Designing a minibinder for Cas2

The target is the CRISPR-associated endoribonuclease Cas2 from a Thermoplasmata archaeon.

Target sequence: MLNRFHIMLTLIIYDISEDKPRKKLSDYLLDRGLFRVQYSSFVGDLNYHDRKVMEAEMKKFLTSEQDSVIIVPICKNCFRQHKILSNVEKRLVHTDEVEFA

Starting binder sequence: MEVKIFEKDGIVLKLSYREDFAFAVLKAEKKALKKAKKIVKKLKKINAHNYQSHYNPEKGTSTFKIARIYNNKEEVKEKNEKVARKYGLKQIQ

Predicted starting complex, target first:
Amino acid sequence: MLNRFHIMLTLIIYDISEDKPRKKLSDYLLDRGLFRVQYSSFVGDLNYHDRKVMEAEMKKFLTSEQDSVIIVPICKNCFRQHKILSNVEKRLVHTDEVEFA
Amino acid sequence: MEVKIFEKDGIVLKLSYREDFAFAVLKAEKKALKKAKKIVKKLKKINAHNYQSHYNPEKGTSTFKIARIYNNKEEVKEKNEKVARKYGLKQIQ
């Protein structure tokens, strides 16, 4: 049974060729309350219904043949294992102590 | 994951708590922006590991996003929810 209030951490990664639709997509994601974690990568808590609505709405930002959006709902156990490797302190949400220069 | 949603007068605050981090996401209509900024200022003092904000000119709404990494989940929960109560936000979920 689908629970419309079940919320999952969701990673959204995109590759949009043209500047205008790319900017519009990032603004759309920011307006939806997601955190930017890379230039073209966002993460946030989405319930199933909102994720399905966003999947449909984001299609309009795909204006070039090679454009894409990847949407990954992340289970709790998988998220615990994530790592961020960067030359500067970069934190989304985690106290993971593994950072390399 | 534990999620609580608070709302009043053009402000919606969503608090989500995981074992080692929390999100606080506040969305405010234009009419509530002054009050929203006061709430965000207090939440930032509790939750200042990552802060991002965004204004939507078509809707006239602002979204404030705060992420906090913590060692004591219950302490952060108590502080965040005390801020919500102080500003009269009512829990709806």
């Amino acid at each position: 049974m689908l629970n419309r209030f079940h919320i999952m951490l969701t990673l959204i990664i995109y590759d949009i060729s043209e500047d205008k639709p790319r900017k519009k997509l990032s603004d759309y994601l920011l307006d939806r309350g997601l955190f930017r974690v890379q230039y073209s990568s966002f993460v946030g808590d989405l319930n199933y219904h909102d994720r399905k609505v966003m999947e449909a709405e984001m299609k309009k930002f795909l204006t070039s043949e090679q454009d894409s959006v990847i949407i990954v709902p992340i289970c709790k156990n998988c998220f615990r294992q994530h790592k961020i490797l960067s030359n500067v302190e970069k934190r989304l949400v985690h106290t993971d102590e593994v950072e390399f220069a | 994951m534990e999620v609580k949603i608070f709302e009043k007068d053009g402000i919606v605050l969503k608090l989500s708590y995981r074992e080692d981090f929390a999100f606080a996401v506040l969305k405010a209509e234009k009419k509530a922006l002054k009050k929203a900024k006061k709430i965000v200022k207090k939440l930032k003092k509790i939750n200042a590991h990552n802060y991002q904000s965004h204004y939507n000119p078509e809707k006239g709404t602002s979204t404030f996003k705060i992420a906090r990494i913590y060692n004591n989940k219950e302490e952060v929960k108590e502080k965040n929810e005390k801020v919500a109560r102080k500003y009269g936000l009512k829990q709806i979920q």

Every structure and outcome here comes from computer prediction, with nothing measured in a lab.

Step 1. The binder's Ile66, on strand 5, only grazes target Phe35. What happens on changing isoleucine 66 to leucine? Prediction: The mutation is harmless but brings no gain, so the starting design remains the running best. Leucine also just brushes Phe35, and such a marginal contact probably cannot distinguish two similar side chains.

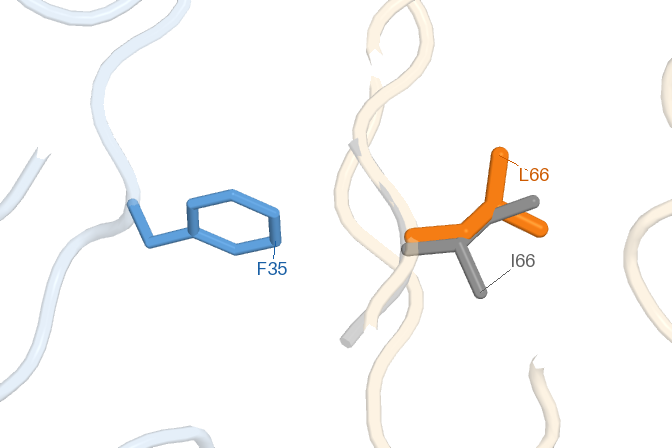
Isoleucine 66 to leucine beside target Phe35, with the old side chain gray, the new one orange and target residues blue. In every panel, a dashed line is a polar contact in that particular model; the text counts only contacts that most of the models share.

Step 2. In a binder loop, Arg18 rests on target Leu9 and forms a salt bridge with Asp45. On strand 4, Gln52 lies against target Phe35 and Arg36, hydrogen bonding to the latter's backbone. How does the binder fare with arginine 18 to glutamate and glutamine 52 to isoleucine? Prediction: It falls far behind, with no reliable bound arrangement. Glutamate may repel Asp45, and isoleucine's side chain cannot hydrogen bond, but this step cannot separate the effects.

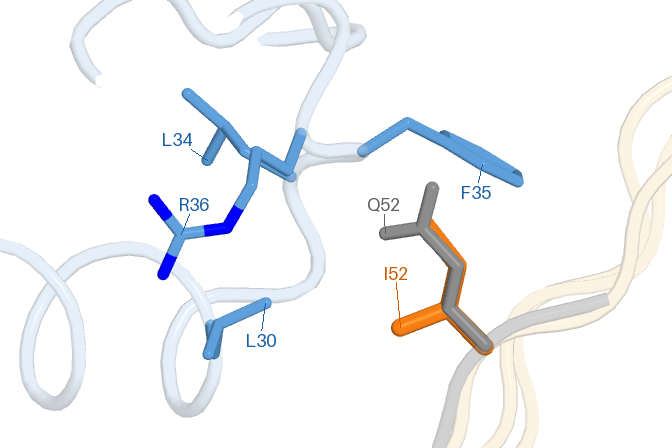
Glutamine 52 to isoleucine, overlaid on the earlier pose, with target Leu30, Leu34, Phe35 and Arg36.

Step 3. The binder's His54, on strand 4, touches the target's helical Asp27, Leu30 and Asp31 and hydrogen bonds to the Asp27 backbone. What does histidine 54 to tyrosine do? Prediction: It ranks higher and becomes the running best. Tyrosine covers the same residues without the hydrogen bond, while binder Asn50 gains contact with target His94. The bond appears dispensable, though the contacts do not clearly explain the gain.

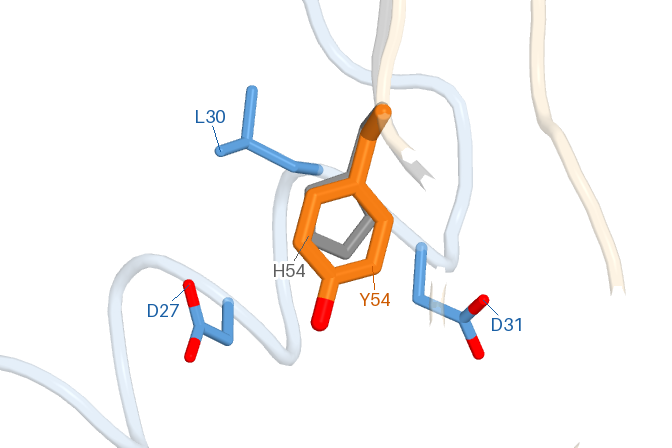
Histidine 54 to tyrosine, with target Asp27, Leu30 and Asp31.

Step 4. The binder's Ala48 sits in a loop without lasting target contact. Does alanine 48 to glycine matter? Prediction: The calculation disfavors it, and alanine stays. Glycine only skims target Thr95, so the cost may come from a more flexible loop.

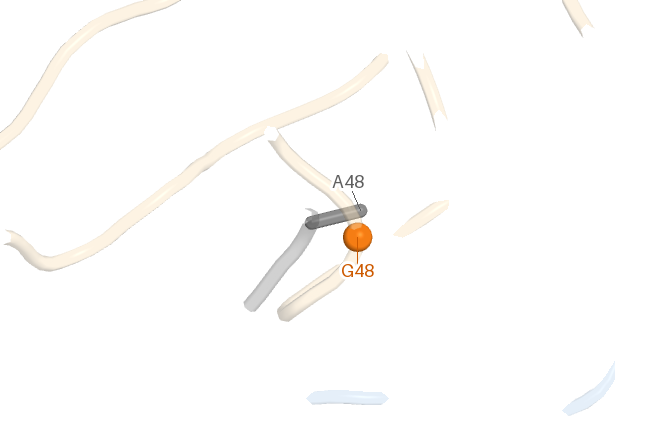
Alanine 48 to glycine, with no target residue near enough to draw.

Step 5. On binder strand 4, Asn50 touches target Phe35, Val93 and His94. On strand 5, Lys65 lies across target Gly33, Leu34 and Phe35. What follows from asparagine 50 to lysine with lysine 65 to isoleucine? Prediction: The pair comes out ahead, and both join the running best. Lys50 retains only Phe35, while Ile65 meets Leu30, Gly33 and Phe35. A branched hydrocarbon plausibly suits this nonpolar patch, although neither mutation can be credited alone.

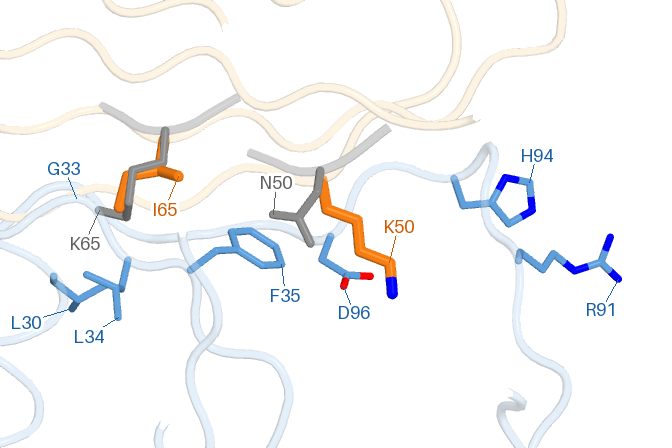
Asparagine 50 to lysine and lysine 65 to isoleucine, with target residues including Leu30, Gly33, Phe35 and His94.

Step 6. The binder's Tyr54 rests on target Asp27, Leu30 and Asp31. How does tyrosine 54 to arginine compare? Prediction: It ranks about level, and tyrosine stays. Arginine forms salt bridges with both aspartates, but it approaches the target's positive Lys23, and binder Lys27 and Lys59 lose their bridges to Asp31. These gains and losses may cancel.

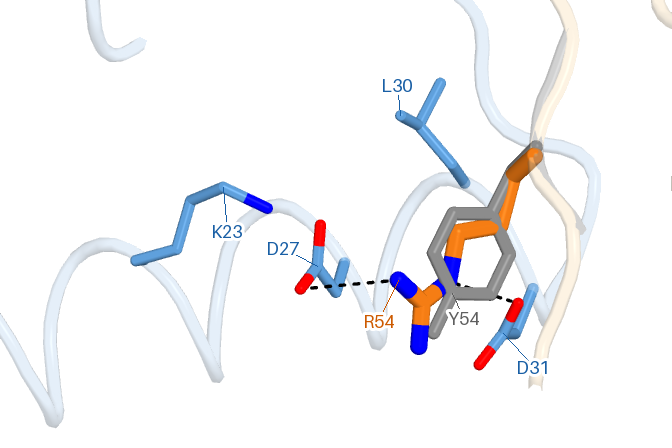
Tyrosine 54 to arginine, with target Lys23, Asp27, Leu30 and Asp31.

Step 7. The binder's Phe21, on strand 3, nestles against target Leu9 and Phe79, and its Lys50 touches Phe35. What about phenylalanine 21 to tyrosine with lysine 50 to glutamine? Prediction: Predicted affinity is much lower, and neither is kept. Tyr21 keeps Phe79 but trades Leu9 for Val93, while Gln50 adds hydrogen bonding with target His94. A hydroxyl may sit poorly among nonpolar neighbors, but either mutation could be responsible.

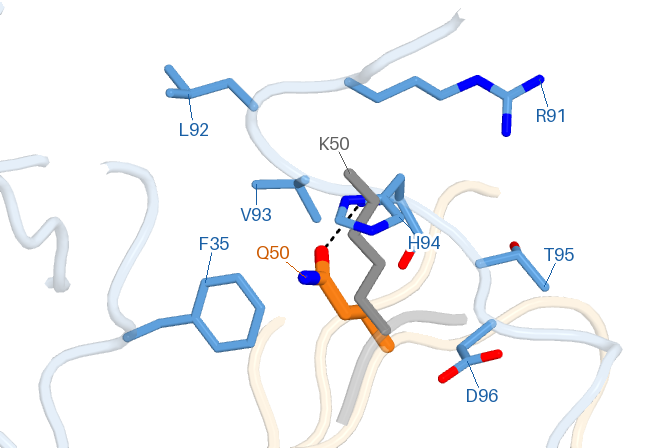
Lysine 50 to glutamine, with target residues including Phe35, Val93 and His94.

Step 8. The binder's Ile65 spans target Leu30, Gly33 and Phe35. What is the effect of isoleucine 65 to valine? Prediction: The ranking hardly moves, and isoleucine remains. Valine no longer reaches Leu30, but binder Gln52 now does, perhaps compensating for the shorter side chain.

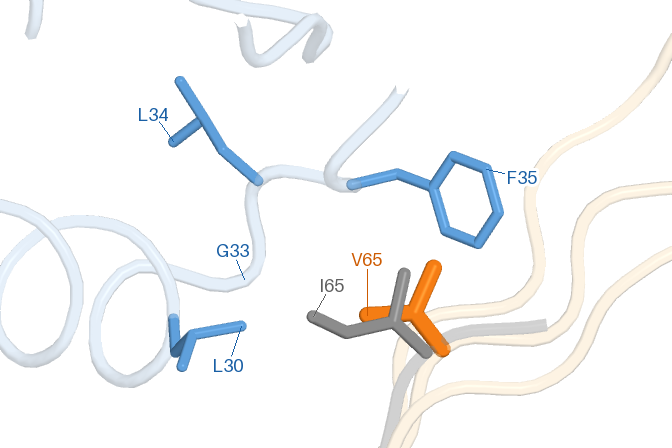
Isoleucine 65 to valine, with target Leu30, Gly33, Leu34 and Phe35.

Step 9. The binder's Arg18 touches target Leu9 and pairs with Asp45. What does arginine 18 to glutamate do alone? Prediction: It is very harmful, leaving no dependable model of the complex, and is dropped. Placing a negative charge beside Asp45 is the likely cause. This mutation could account for step 2 by itself, so the effect of isoleucine 52 remains unknown.

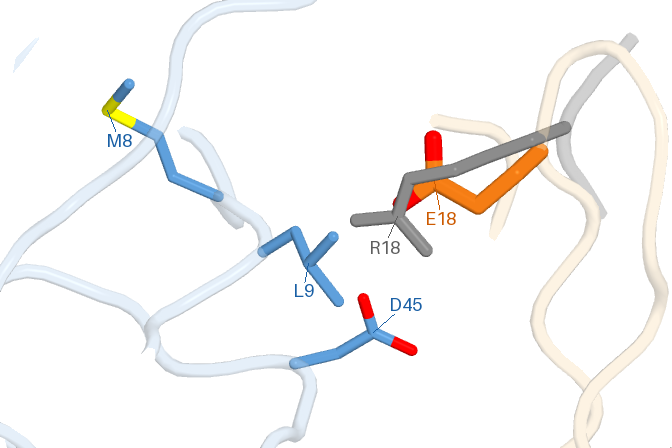
Arginine 18 to glutamate, overlaid on the earlier pose, with target Met8, Leu9 and Asp45.

Step 10. At the binder's N-terminus, Met1 leans on target Ile7 and Asp45. How does methionine 1 to serine fare? Prediction: The calculation has no real preference, and methionine stays. Serine makes only glancing contact, while binder Ala67 and Ile69 pick up target Val93. The terminal packing seems to contribute little.

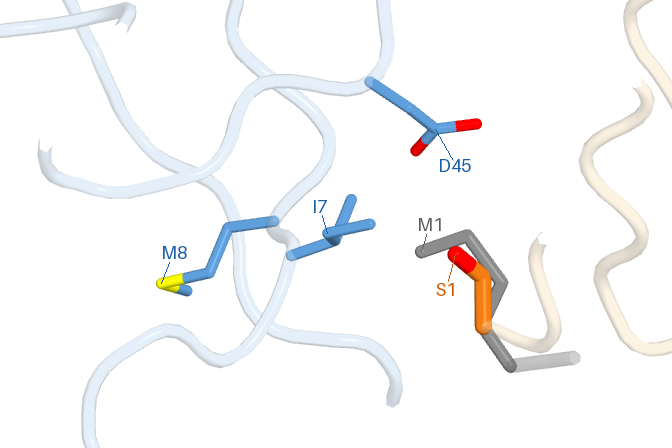
Methionine 1 to serine, with target Ile7, Met8 and Asp45.

Step 11. Binder Lys27, on strand 3, forms a salt bridge with target Asp31 and hydrogen bonds to its backbone. Binder Asn56, on strand 4, also hydrogen bonds to Asp31. What comes of lysine 27 to arginine with asparagine 56 to glutamine? Prediction: The variant ranks far lower, lacks a trustworthy placement on the target, and is discarded. Both replacements preserve charge but are larger, so one or both may disrupt a closely fitted network around Asp31.

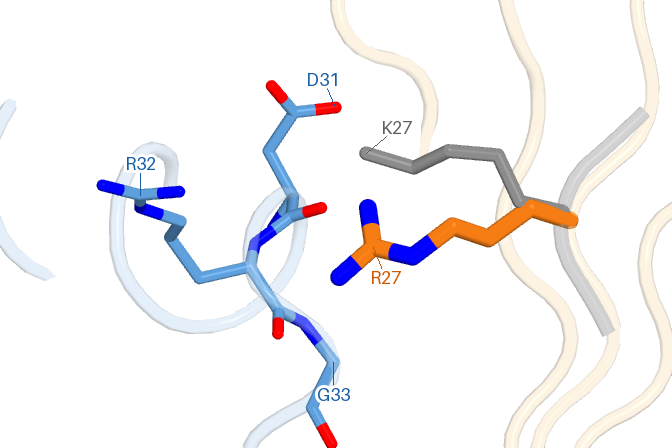
Lysine 27 to arginine, overlaid on the earlier pose, with target Asp31, Arg32 and Gly33.

Step 12. In the running best, Ile69 on strand 5 has no persistent target contact. What happens with isoleucine 69 to lysine? Prediction: It comes out behind and is not kept. Lysine lands near target Arg91, suggesting repulsion between positive charges, and binder Ile65 loses touch with target Leu30.

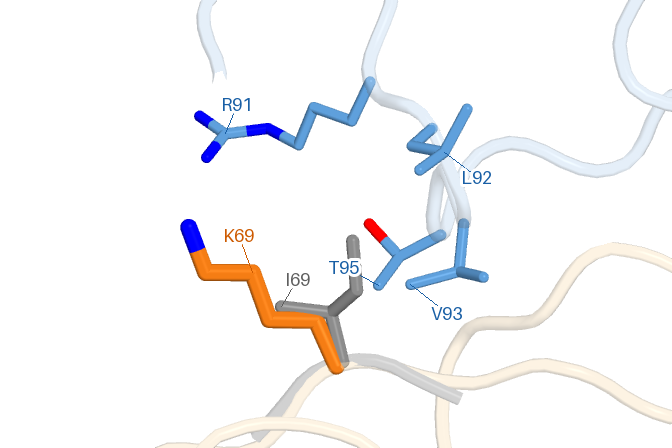
Isoleucine 69 to lysine, with target Arg91, Leu92, Val93 and Thr95.

Step 13. Binder Met1 touches target Ile7 and Asp45, and binder Ile65 covers Leu30, Gly33 and Phe35. How do methionine 1 to glycine and isoleucine 65 to glutamine perform together? Prediction: They are strongly disfavored, and both are dropped. Gly1 makes no steady contact, while Gln65 loses Leu30 but hydrogen bonds to the target's Leu34 backbone. Since serine is tolerated at position 1, a polar group on the nonpolar patch is the likelier culprit, though that is unproven.

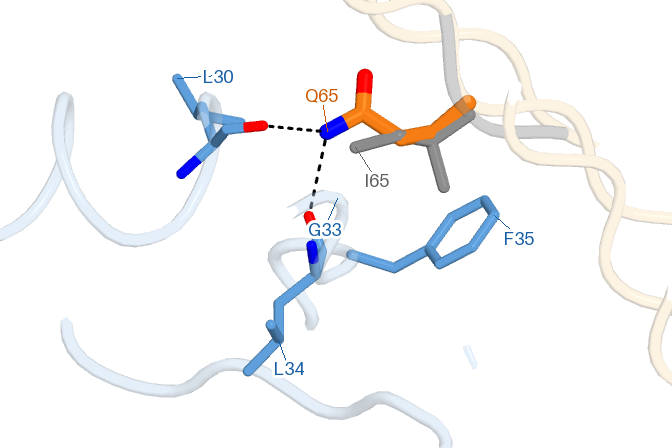
Isoleucine 65 to glutamine, with target Leu30, Gly33, Leu34 and Phe35.

Step 14. Binder Tyr54 lies on target Asp27, Leu30 and Asp31, and binder Ile65 on Leu30, Gly33 and Phe35. What results from tyrosine 54 to histidine with isoleucine 65 to alanine? Prediction: Predicted affinity is lower, so the running best stands. Histidine regains its bond to the Asp27 backbone, and alanine reaches only Phe35. Undoing step 3 probably costs something, and thinner packing at position 65 may add to it.

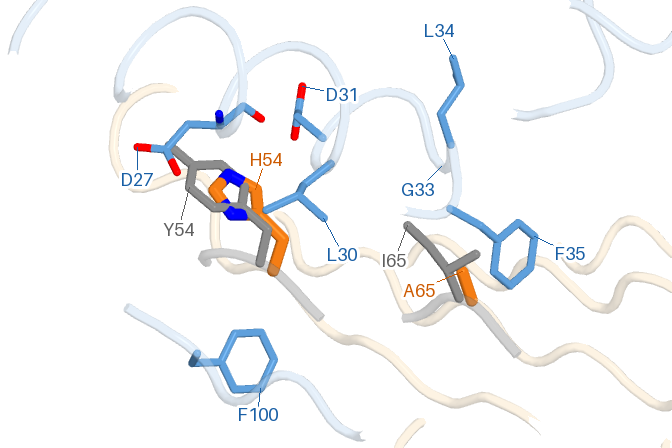
Tyrosine 54 to histidine and isoleucine 65 to alanine, with target residues including Asp27, Leu30, Asp31 and Phe35.

Step 15. With binder Tyr54 still against target Asp27, Leu30 and Asp31, what does tyrosine 54 to valine do? Prediction: It is harmless without being helpful, and tyrosine is retained. Valine touches the same residues, and binder Gln52 gains Leu30. Neither a ring nor bulk appears necessary, leaving histidine's lower rank unexplained.

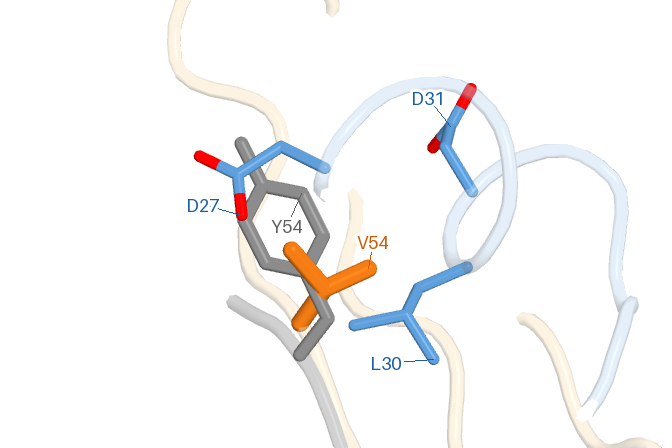
Tyrosine 54 to valine, with target Asp27, Leu30 and Asp31.

Step 16. Binder Arg18 has its contact with target Leu9 and its salt bridge to Asp45. How does arginine 18 to histidine rank? Prediction: It ranks higher and becomes the running best. Histidine packs against both residues and hydrogen bonds to Asp45, while binder Met1 gains target Met8. A compact hydrogen bond donor may fit more snugly here, making the salt bridge unnecessary.

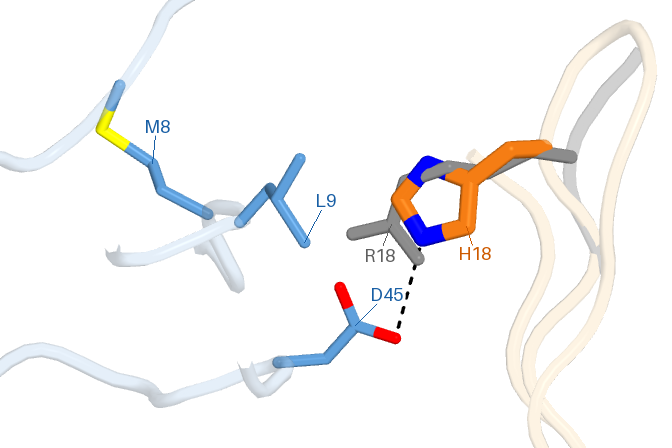
Arginine 18 to histidine, with target Met8, Leu9 and Asp45.

Step 17. In a binder loop, Glu19 forms salt bridges with target Lys76 and Arg80, while Tyr51 on strand 4 scarcely meets target Phe35. What about glutamate 19 to arginine with tyrosine 51 to methionine? Prediction: The result is roughly a tie, and neither is adopted. Arg19 loses the bridges and sits against the like-charged Arg80, and Met51 has no stable contact. A new salt bridge from binder Lys50 to target Asp96 may offset the loss.

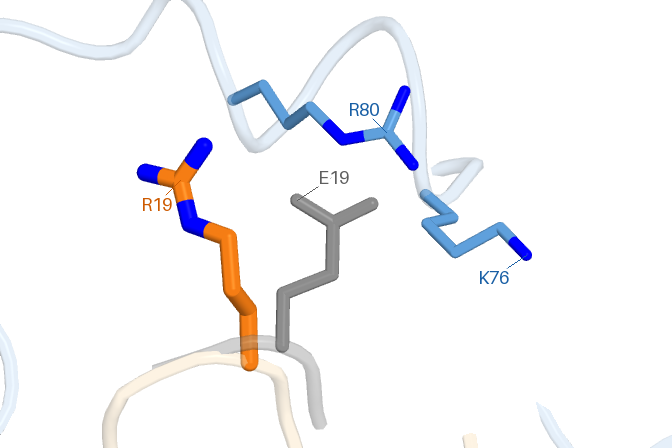
Glutamate 19 to arginine, with target Lys76 and Arg80.

The overall best design comes from step 16 and carries His18, Lys50, Tyr54 and Ile65. It ranks far above the start, with a confidently predicted interface.

Final binder sequence: MEVKIFEKDGIVLKLSYHEDFAFAVLKAEKKALKKAKKIVKKLKKINAHKYQSYYNPEKGTSTFIIARIYNNKEEVKEKNEKVARKYGLKQIQ

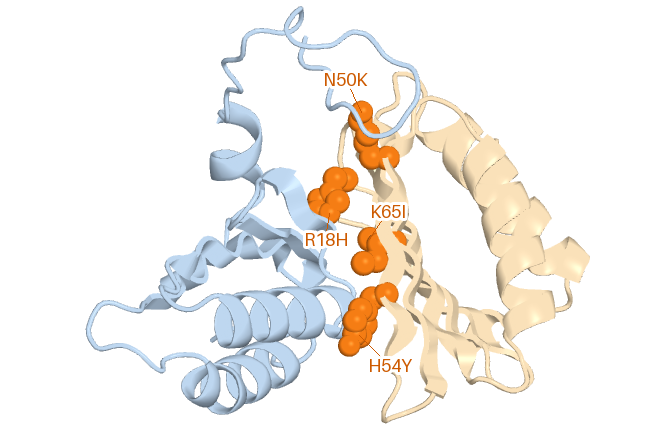
The final complex, with the target pale blue, the binder pale orange and side chains that differ from the start as orange spheres.

The predictions favor nonpolar cover for the target's Leu30, Gly33 and Phe35, with isoleucine or valine at binder position 65. Binder Phe23, Lys50, Gln52 and Ala67 also gather around Phe35, while Phe21 meets target Leu9 and Phe79. Position 54 does equally well with tyrosine, arginine or valine, and less well with histidine. The target's acidic residues are best met by hydrogen bond donors: histidine ahead of arginine at position 18 for Asp45, and the original Lys27 and Asn56 for Asp31.

The calculations argue against glutamate at binder position 18, glycine at 48 and lysine at 69. Less certainly, because they come only in pairs, they caution against glutamine or alanine at 65, larger side chains at 27 and 56, and Tyr21 with Gln50. Added hydrogen bonds or salt bridges do not by themselves ensure higher predicted affinity.